The target is a secretion system C-terminal sorting domain-containing protein from a Flavobacteriales bacterium, possibly just one domain of it. The site is a patch of strands bearing hydrophobic side chains, bordered by loops with charged and aromatic residues.

Target sequence: MDSSEIDLRISPNPANDYINVEVDFKSQPSEIVLISERGYIYFKKDISSIRSSQEFTVDISTVPAGKYLVTVVNGKTYTTPQKLVVVR

Starting binder, a nanobody (VHH): QVQLQESGGGLVQAGGSLRLSCAASGSTFSILLMGWYRQAPGKEREFVAAIIAESITEYADSVKGRFTISRDNAKNTVYLQMNSLKPEDTAVYYCAVLLVTGLLRFYWGQGTQVTVSS

Predicted starting complex, target first:
Amino acid sequence: MDSSEIDLRISPNPANDYINVEVDFKSQPSEIVLISERGYIYFKKDISSIRSSQEFTVDISTVPAGKYLVTVVNGKTYTTPQKLVVVR
Amino acid sequence: QVQLQESGGGLVQAGGSLRLSCAASGSTFSILLMGWYRQAPGKEREFVAAIIAESITEYADSVKGRFTISRDNAKNTVYLQMNSLKPEDTAVYYCAVLLVTGLLRFYWGQGTQVTVSS
């Protein structure tokens, strides 16, 4: 099994309509994903155009209030998931 | 592609135990989530339990304390130990995996029937 450790930082937490994301990649990312505690994918966004170490904003206004895990995926790897609370 | 094989379902009396297994075969590297969902007749499919990133476990409130999810990474197999079974646990139980293979996709098993008689 191949996996890479990539730092993923998310703010604010709790969040409302957006999150600021910073991720340090060894290779180009493909997607940022919010997964509910129940394993349902509530949100995916293609971030393949984002350069490494760049902070970027993700609009999550469509994501229901709740507890989520946030991860960034590329190829066959994913970042260690980070907990996020969305408040409405 | 990925194939999921559930096993371990059956008929059991209330208060009894069953252990479900689900083996994933094919391209199984980078499994982000393995989990169990269930659907009773006339109801929507509902979450039961998941293990995420090999260590984070989540359970539906209705099964906490009675069900235990675990994963054997060498065999790419997830287990659901179901204790203290109740008639309301009767459902078809589905294994699901969330794979990272360039795309993030759920794959679902065919389901295994669990029937709990009073």
């Amino acid at each position: 099994m191949d996996s890479s450790e990539i730092d993923l930082r998310i703010s604010p937490n709790p969040a409302n309509d957006y999150i600021n994301v910073e991720v340090d990649f060894k290779s180009q990312p493909s997607e940022i994903v919010l997964i509910s505690e129940r394993g349902y994918i509530y949100f995916k966004k293609d971030i393949s155009s984002i350069r490494s170490s760049q902070e970027f904003t993700v609009d999550i206004s469509t994501v229901p209030a709740g507890k989520y895990l946030v991860t960034v995926v590329n190829g066959k790897t994913y970042t260690t998931p980070q907990k996020l609370v969305v408040v409405r | 592609q990925v194939q999921l094989q559930e096993s371990g379902g059956g008929l059991v009396q209330a208060g009894g135990s069953l252990r479900l297994s689900c083996a994933a075969s094919g391209s199984t590297f980078s499994i982000l989530l393995m989990g169990w969902y269930r659907q009773a007749p006339g109801k929507e499919r509902e979450f039961v339990a998941a293990i995420i990133a090999e260590s984070i476990t989540e359970y539906a409130d209705s099964v906490k304390g009675r069900f235990t999810i675990s994963r054997d990474n060498a065999k790419n197999t997830v287990y659901l130990q179901m204790n203290s079974l109740k008639p309301e646990d009767t459902a078809v139980y589905y294994c699901a995996v969330l794979l990272v293979t360039g795309l993030l996709r759920f794959y679902w098993g065919q389901g295994t029937q669990v029937t709990v008689s009073s």

Residues are numbered sequentially along each chain, not by an antibody scheme. All structures and binding effects here are computed, not measured. Each variant is made from, and compared with, the current lead, the best design so far.

What does E58M/L104V do to the starting design? Framework E58 lies against the like-charged target E37, and CDR3 L104 touches target V33 and I41.

Prediction: The pair is helpful and becomes the current lead. M58 still touches target E37, presumably without the repulsion. V104 contacts target V33 and V73, and its backbone hydrogen-bonds to target E31 and K44. Either mutation could supply the gain.

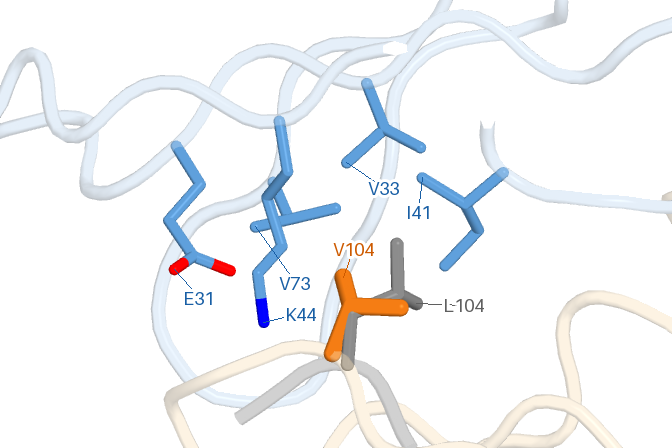
L104V, with the old side chain gray, the new one orange, and target E31, V33, I41, K44 and V73 blue. Throughout, dashed lines are the polar contacts of just the one model drawn; some don't hold up in repeat predictions, and the text doesn't count them.

How does T28V/S30V fare in CDR1? Binder T28 rests on target K76, whose backbone takes a hydrogen bond from binder S30.

Prediction: It is harmless but no improvement, so the lead stays. V28 loses contact, while V30 lies against target K76 and Y78. Added packing may offset hydrogen bonds lost at binder positions 30, 31 and 102.

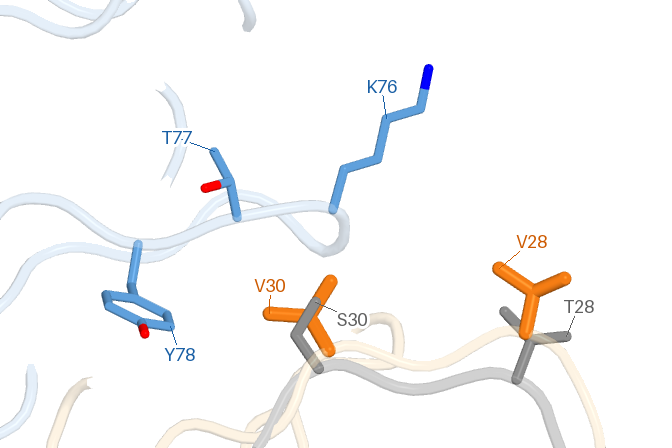
T28V/S30V beside target K76, T77 and Y78.

What follows from L32E/V100L? CDR1 L32 sits on target I35, T71 and Y78, and CDR3 V100 on target V73 and K76.

Prediction: The combination is very harmful, leaving no reliable binding pose. A charge on this largely hydrophobic patch is a plausible cause, though the larger L100 may contribute.

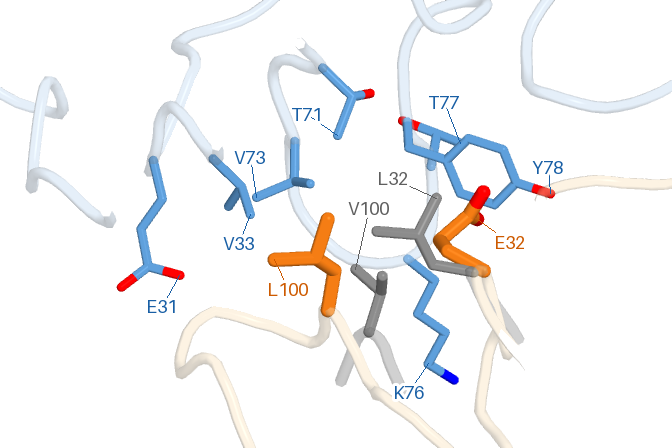
L32E/V100L overlaid on the lead's pose, near target T71, V73, K76 and Y78.

What about T101D/L103S in CDR3? T101 only grazes target G75, and L103 leans on target E31.

Prediction: These mutations are helpful, and both are carried forward. D101 forms a salt bridge with target K76, while S103 makes only glancing contacts. The charge pairing may help, as may removing a greasy side chain from beside a glutamate.

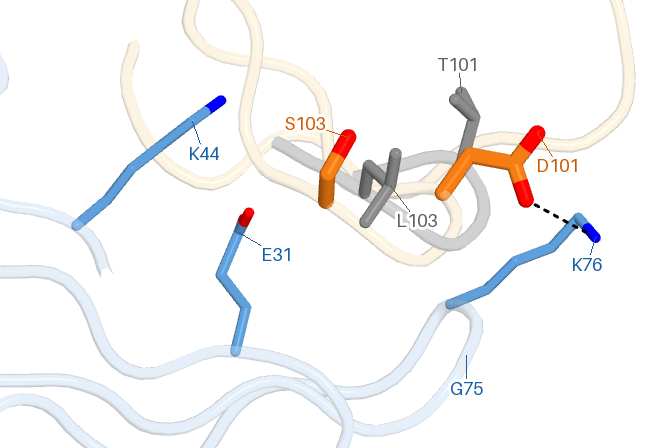
T101D/L103S with target E31, K44, G75 and K76.

How does CDR3 respond to V100Q/G102W? V100 touches target V73 and K76, and the G102 backbone hydrogen-bonds to target S30 and G75.

Prediction: The effect is severely harmful, and the binder cannot be placed with confidence. Polar glutamine may suit the valine's nonpolar seat poorly, or tryptophan may crowd the loop.

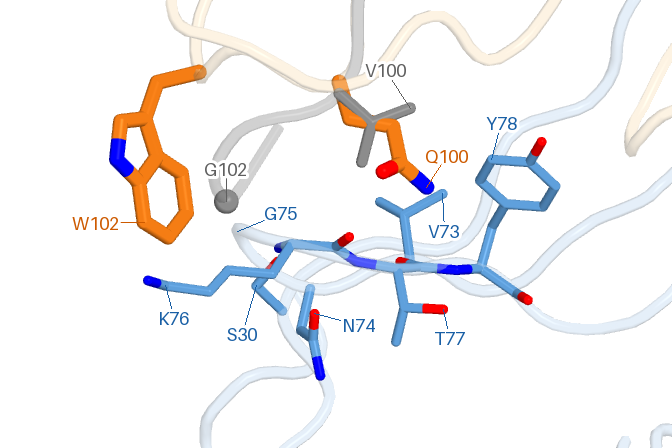
V100Q/G102W near target S30, V73, G75 and K76.

What happens with L32I/I56T? L32 contacts target I35 and Y78, and CDR2 I56 contacts target L69 and P81.

Prediction: This variant is harmful. I32 keeps only target Y78, and T56 only target L69. Thinner hydrophobic packing at either position probably accounts for the loss.

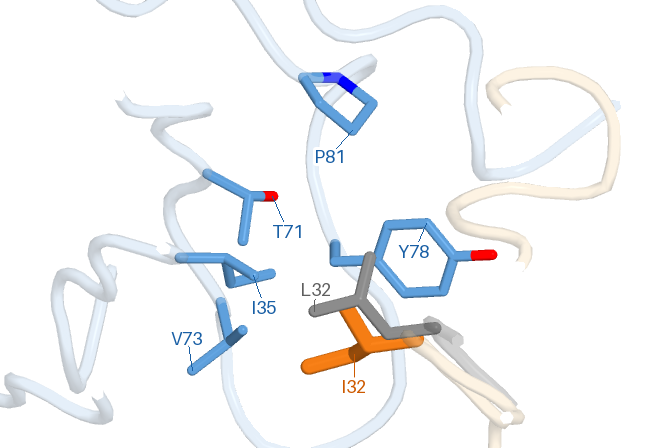
L32I among target I35, T71, Y78 and P81.

What is the effect of V100L/F106Q? V100 lies against target V73 and K76, and F106, also in CDR3, against target Y40.

Prediction: Together they are harmful. L100 additionally reaches target T77 and Y78, but Q106 has no lasting contact, and binder I31 and G102 lose their backbone hydrogen bonds. The longer leucine may nudge these loops out of alignment.

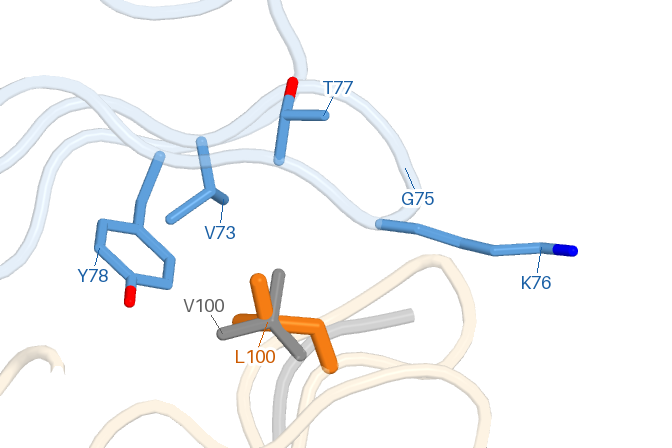
V100L with target V73, K76, T77 and Y78.

Where does I31G/A53T take the design? The backbone of CDR1 I31 hydrogen-bonds to target Y78, and CDR2 A53 nestles against target Y78 and P81.

Prediction: The change is harmful. The binder shifts, neither new residue holds a contact, and target Y78 bonds instead to the backbones of binder L33 and L98. Glycine may loosen CDR1, or threonine may be too large for the alanine's place.

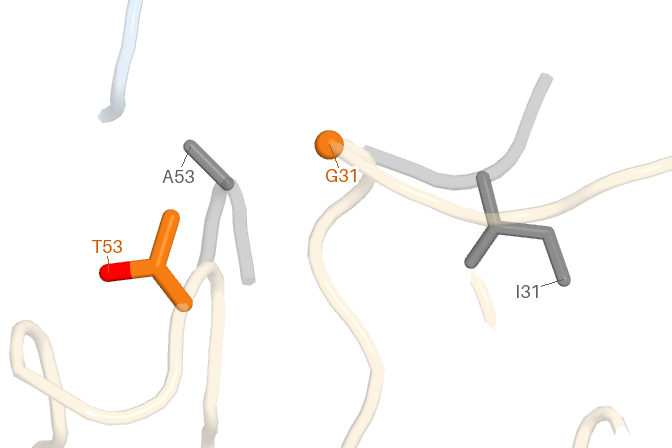
I31G/A53T, with the old binder overlaid on the new pose.

What comes of V100D/F106T? V100 meets target V73 and K76, and F106 meets target Y40.

Prediction: The result is very harmful, with no dependable pose. Despite the nearby lysine, burying aspartate against a valine is probably costly, and threonine at 106 may add to the damage.

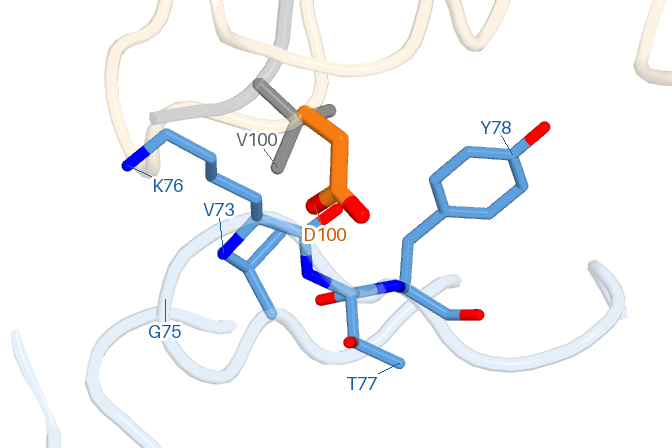
V100D overlaid on the lead's pose, near target V73, K76 and Y78.

How does L32P/L98V compare with the current lead? L32 covers target I35 and Y78, and CDR3 L98 covers target I35 and I41.

Prediction: It is strongly harmful, and no convincing complex emerges. Both replacements shorten the reach toward target I35, and proline may also distort CDR1.

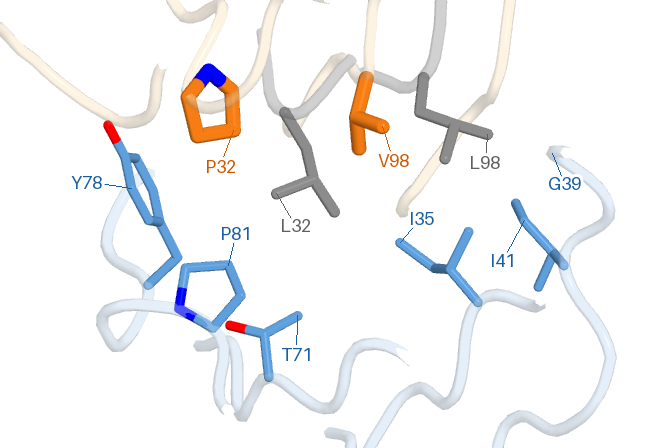
L32P/L98V beside target I35, I41 and Y78.

What does L32F/V104L change? L32 touches target I35 and Y78. V104 touches target V33 and I41, with backbone bonds to target E31 and K44.

Prediction: This pair is very harmful. F32 touches more, adding target T71 and P81, yet L104 lacks the valine's backbone bonds and binder I31 loses its bond to target Y78. Extra bulk at either position may prevent a close fit.

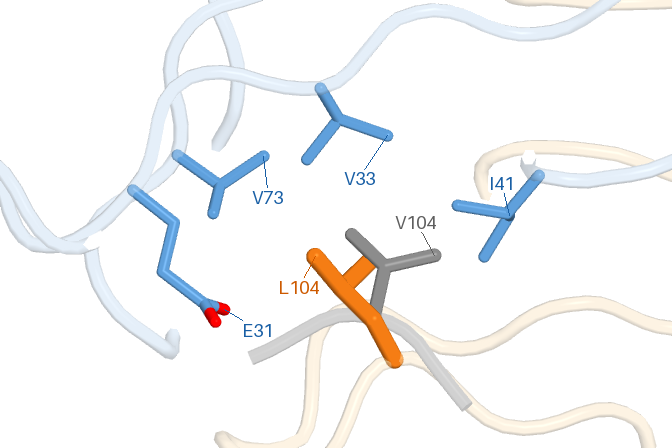
V104L with target E31, V33, I41 and V73.

What about T28L/G102Y? T28 brushes target K76, and the G102 backbone bonds to target S30 and G75.

Prediction: The mutations are harmless, scarcely changing the outcome, and are not kept. L28 makes no stable contact. Y102 preserves both backbone bonds and lies against target G75 and K76, so this position apparently does not require glycine.

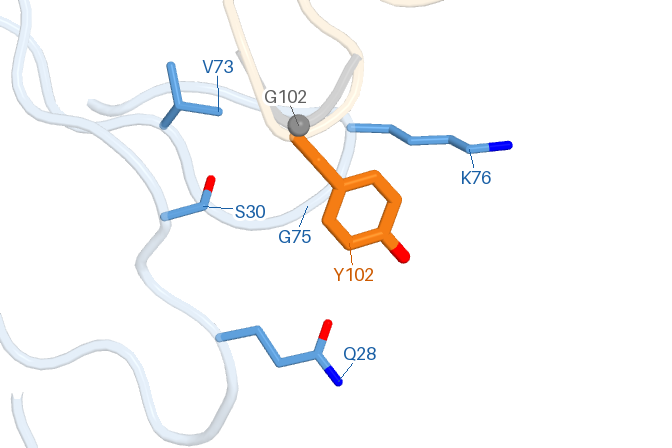
G102Y near target S30, G75 and K76.

How does F29M/L98P fare? CDR1 F29 skims target K76, while L98 rests on target I35 and I41.

Prediction: The variant is severely harmful and yields no trustworthy pose. Proline probably sacrifices the leucine's packing and constrains the CDR3 backbone, though losing F29 could also unsettle CDR1.

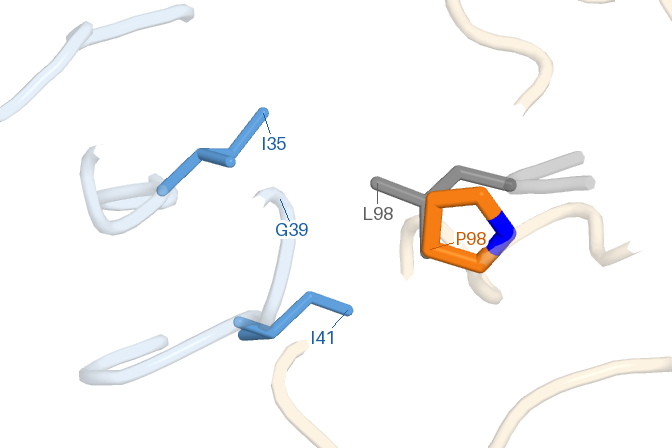
L98P overlaid on the lead's pose, with target I35, G39 and I41.

What results from D101E/V104A? D101 pairs with target K76. V104 contacts target V33 and I41 and bonds through its backbone to target E31 and K44.

Prediction: The net effect is harmless, and the lead is unchanged. E101 loses the salt bridge, and A104 keeps only the backbone bonds. This suggests that neither the bridge nor the valine's packing is essential, though binder F106 may compensate by reaching target I41.

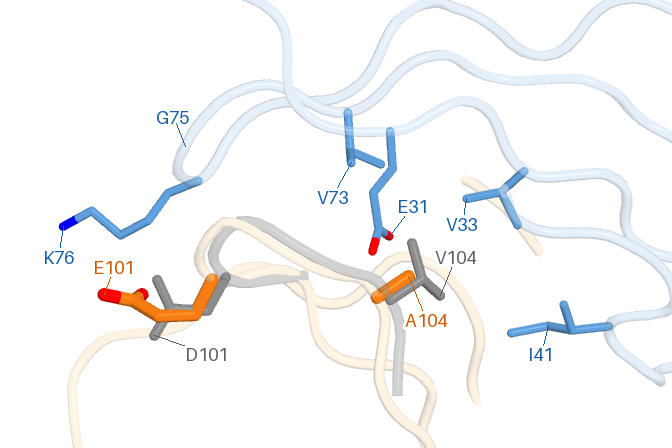
D101E/V104A among target E31, V33, I41 and K76.

What happens with L32D/S103R? L32 sits on target I35 and Y78, and S103 lightly touches target E31, K44 and V73.

Prediction: The two are very harmful together, giving no credible pose. Aspartate, like glutamate, probably suits the hydrophobic patch poorly, but the arginine's share cannot be separated.

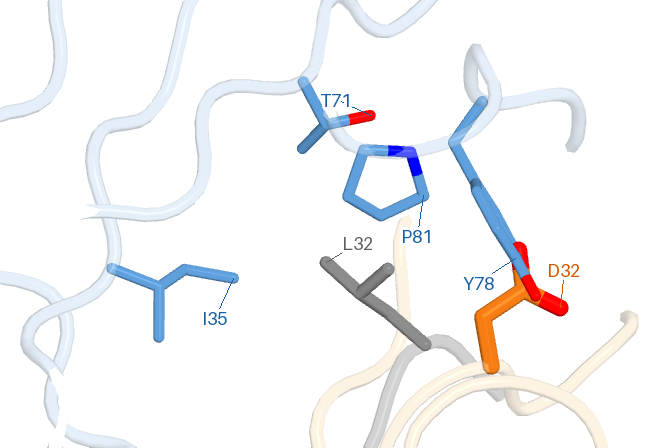
L32D overlaid on the lead's pose, near target I35, T71, Y78 and P81.

What does I52V/F106L do? CDR2 I52 contacts target L69, and F106 contacts target Y40.

Prediction: This variant is helpful and becomes the current lead. V52 still touches target L69, while L106 has no persistent partner. The contacts do not explain the gain.

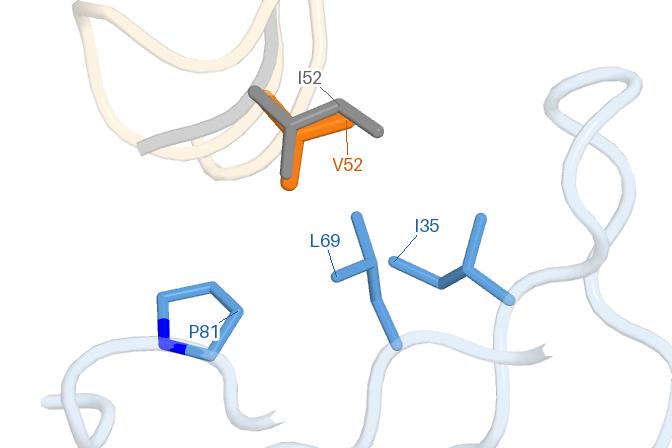
I52V beside target I35, L69 and P81.

The best design overall carries I52V/E58M/T101D/L103S/L104V/F106L. It is predicted to be far better than the start, with moderate confidence in the modelled interface.

Final sequence: QVQLQESGGGLVQAGGSLRLSCAASGSTFSILLMGWYRQAPGKEREFVAAIVAESITMYADSVKGRFTISRDNAKNTVYLQMNSLKPEDTAVYYCAVLLVDGSVRLYWGQGTQVTVSS

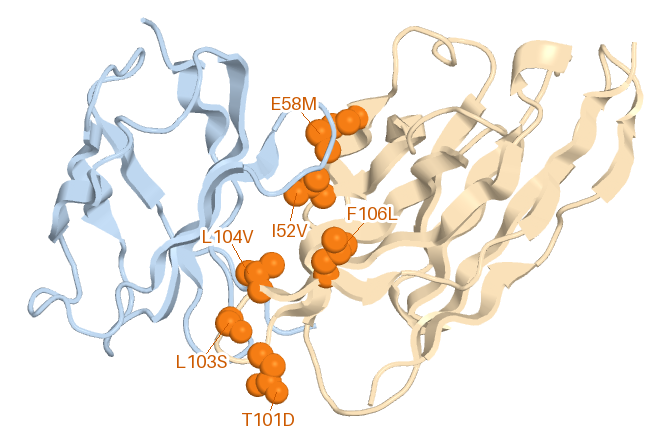
The final complex, with the target pale blue, the binder pale orange and the mutated side chains as orange spheres.

Against this target, the predictions favor a closely fitted aliphatic core: binder L32 on target I35 and Y78, L98 on target I35 and I41, and V100 on target V73 and K76. Every variant that alters one of these is predicted to be harmful, although paired mutations leave individual roles inferred. Around this core, the backbones of binder I31, G102 and V104 supply hydrogen bonds.

At the binder's edges, the predictions favor an uncharged residue at 58 beside target E37, small side chains at 53, 103 and 104, aliphatic ones at 52, 56 and 106, and possibly an acid at 101 near target K76. They disfavor charge, polarity, proline or added bulk in the core, even when a larger side chain touches more of the target.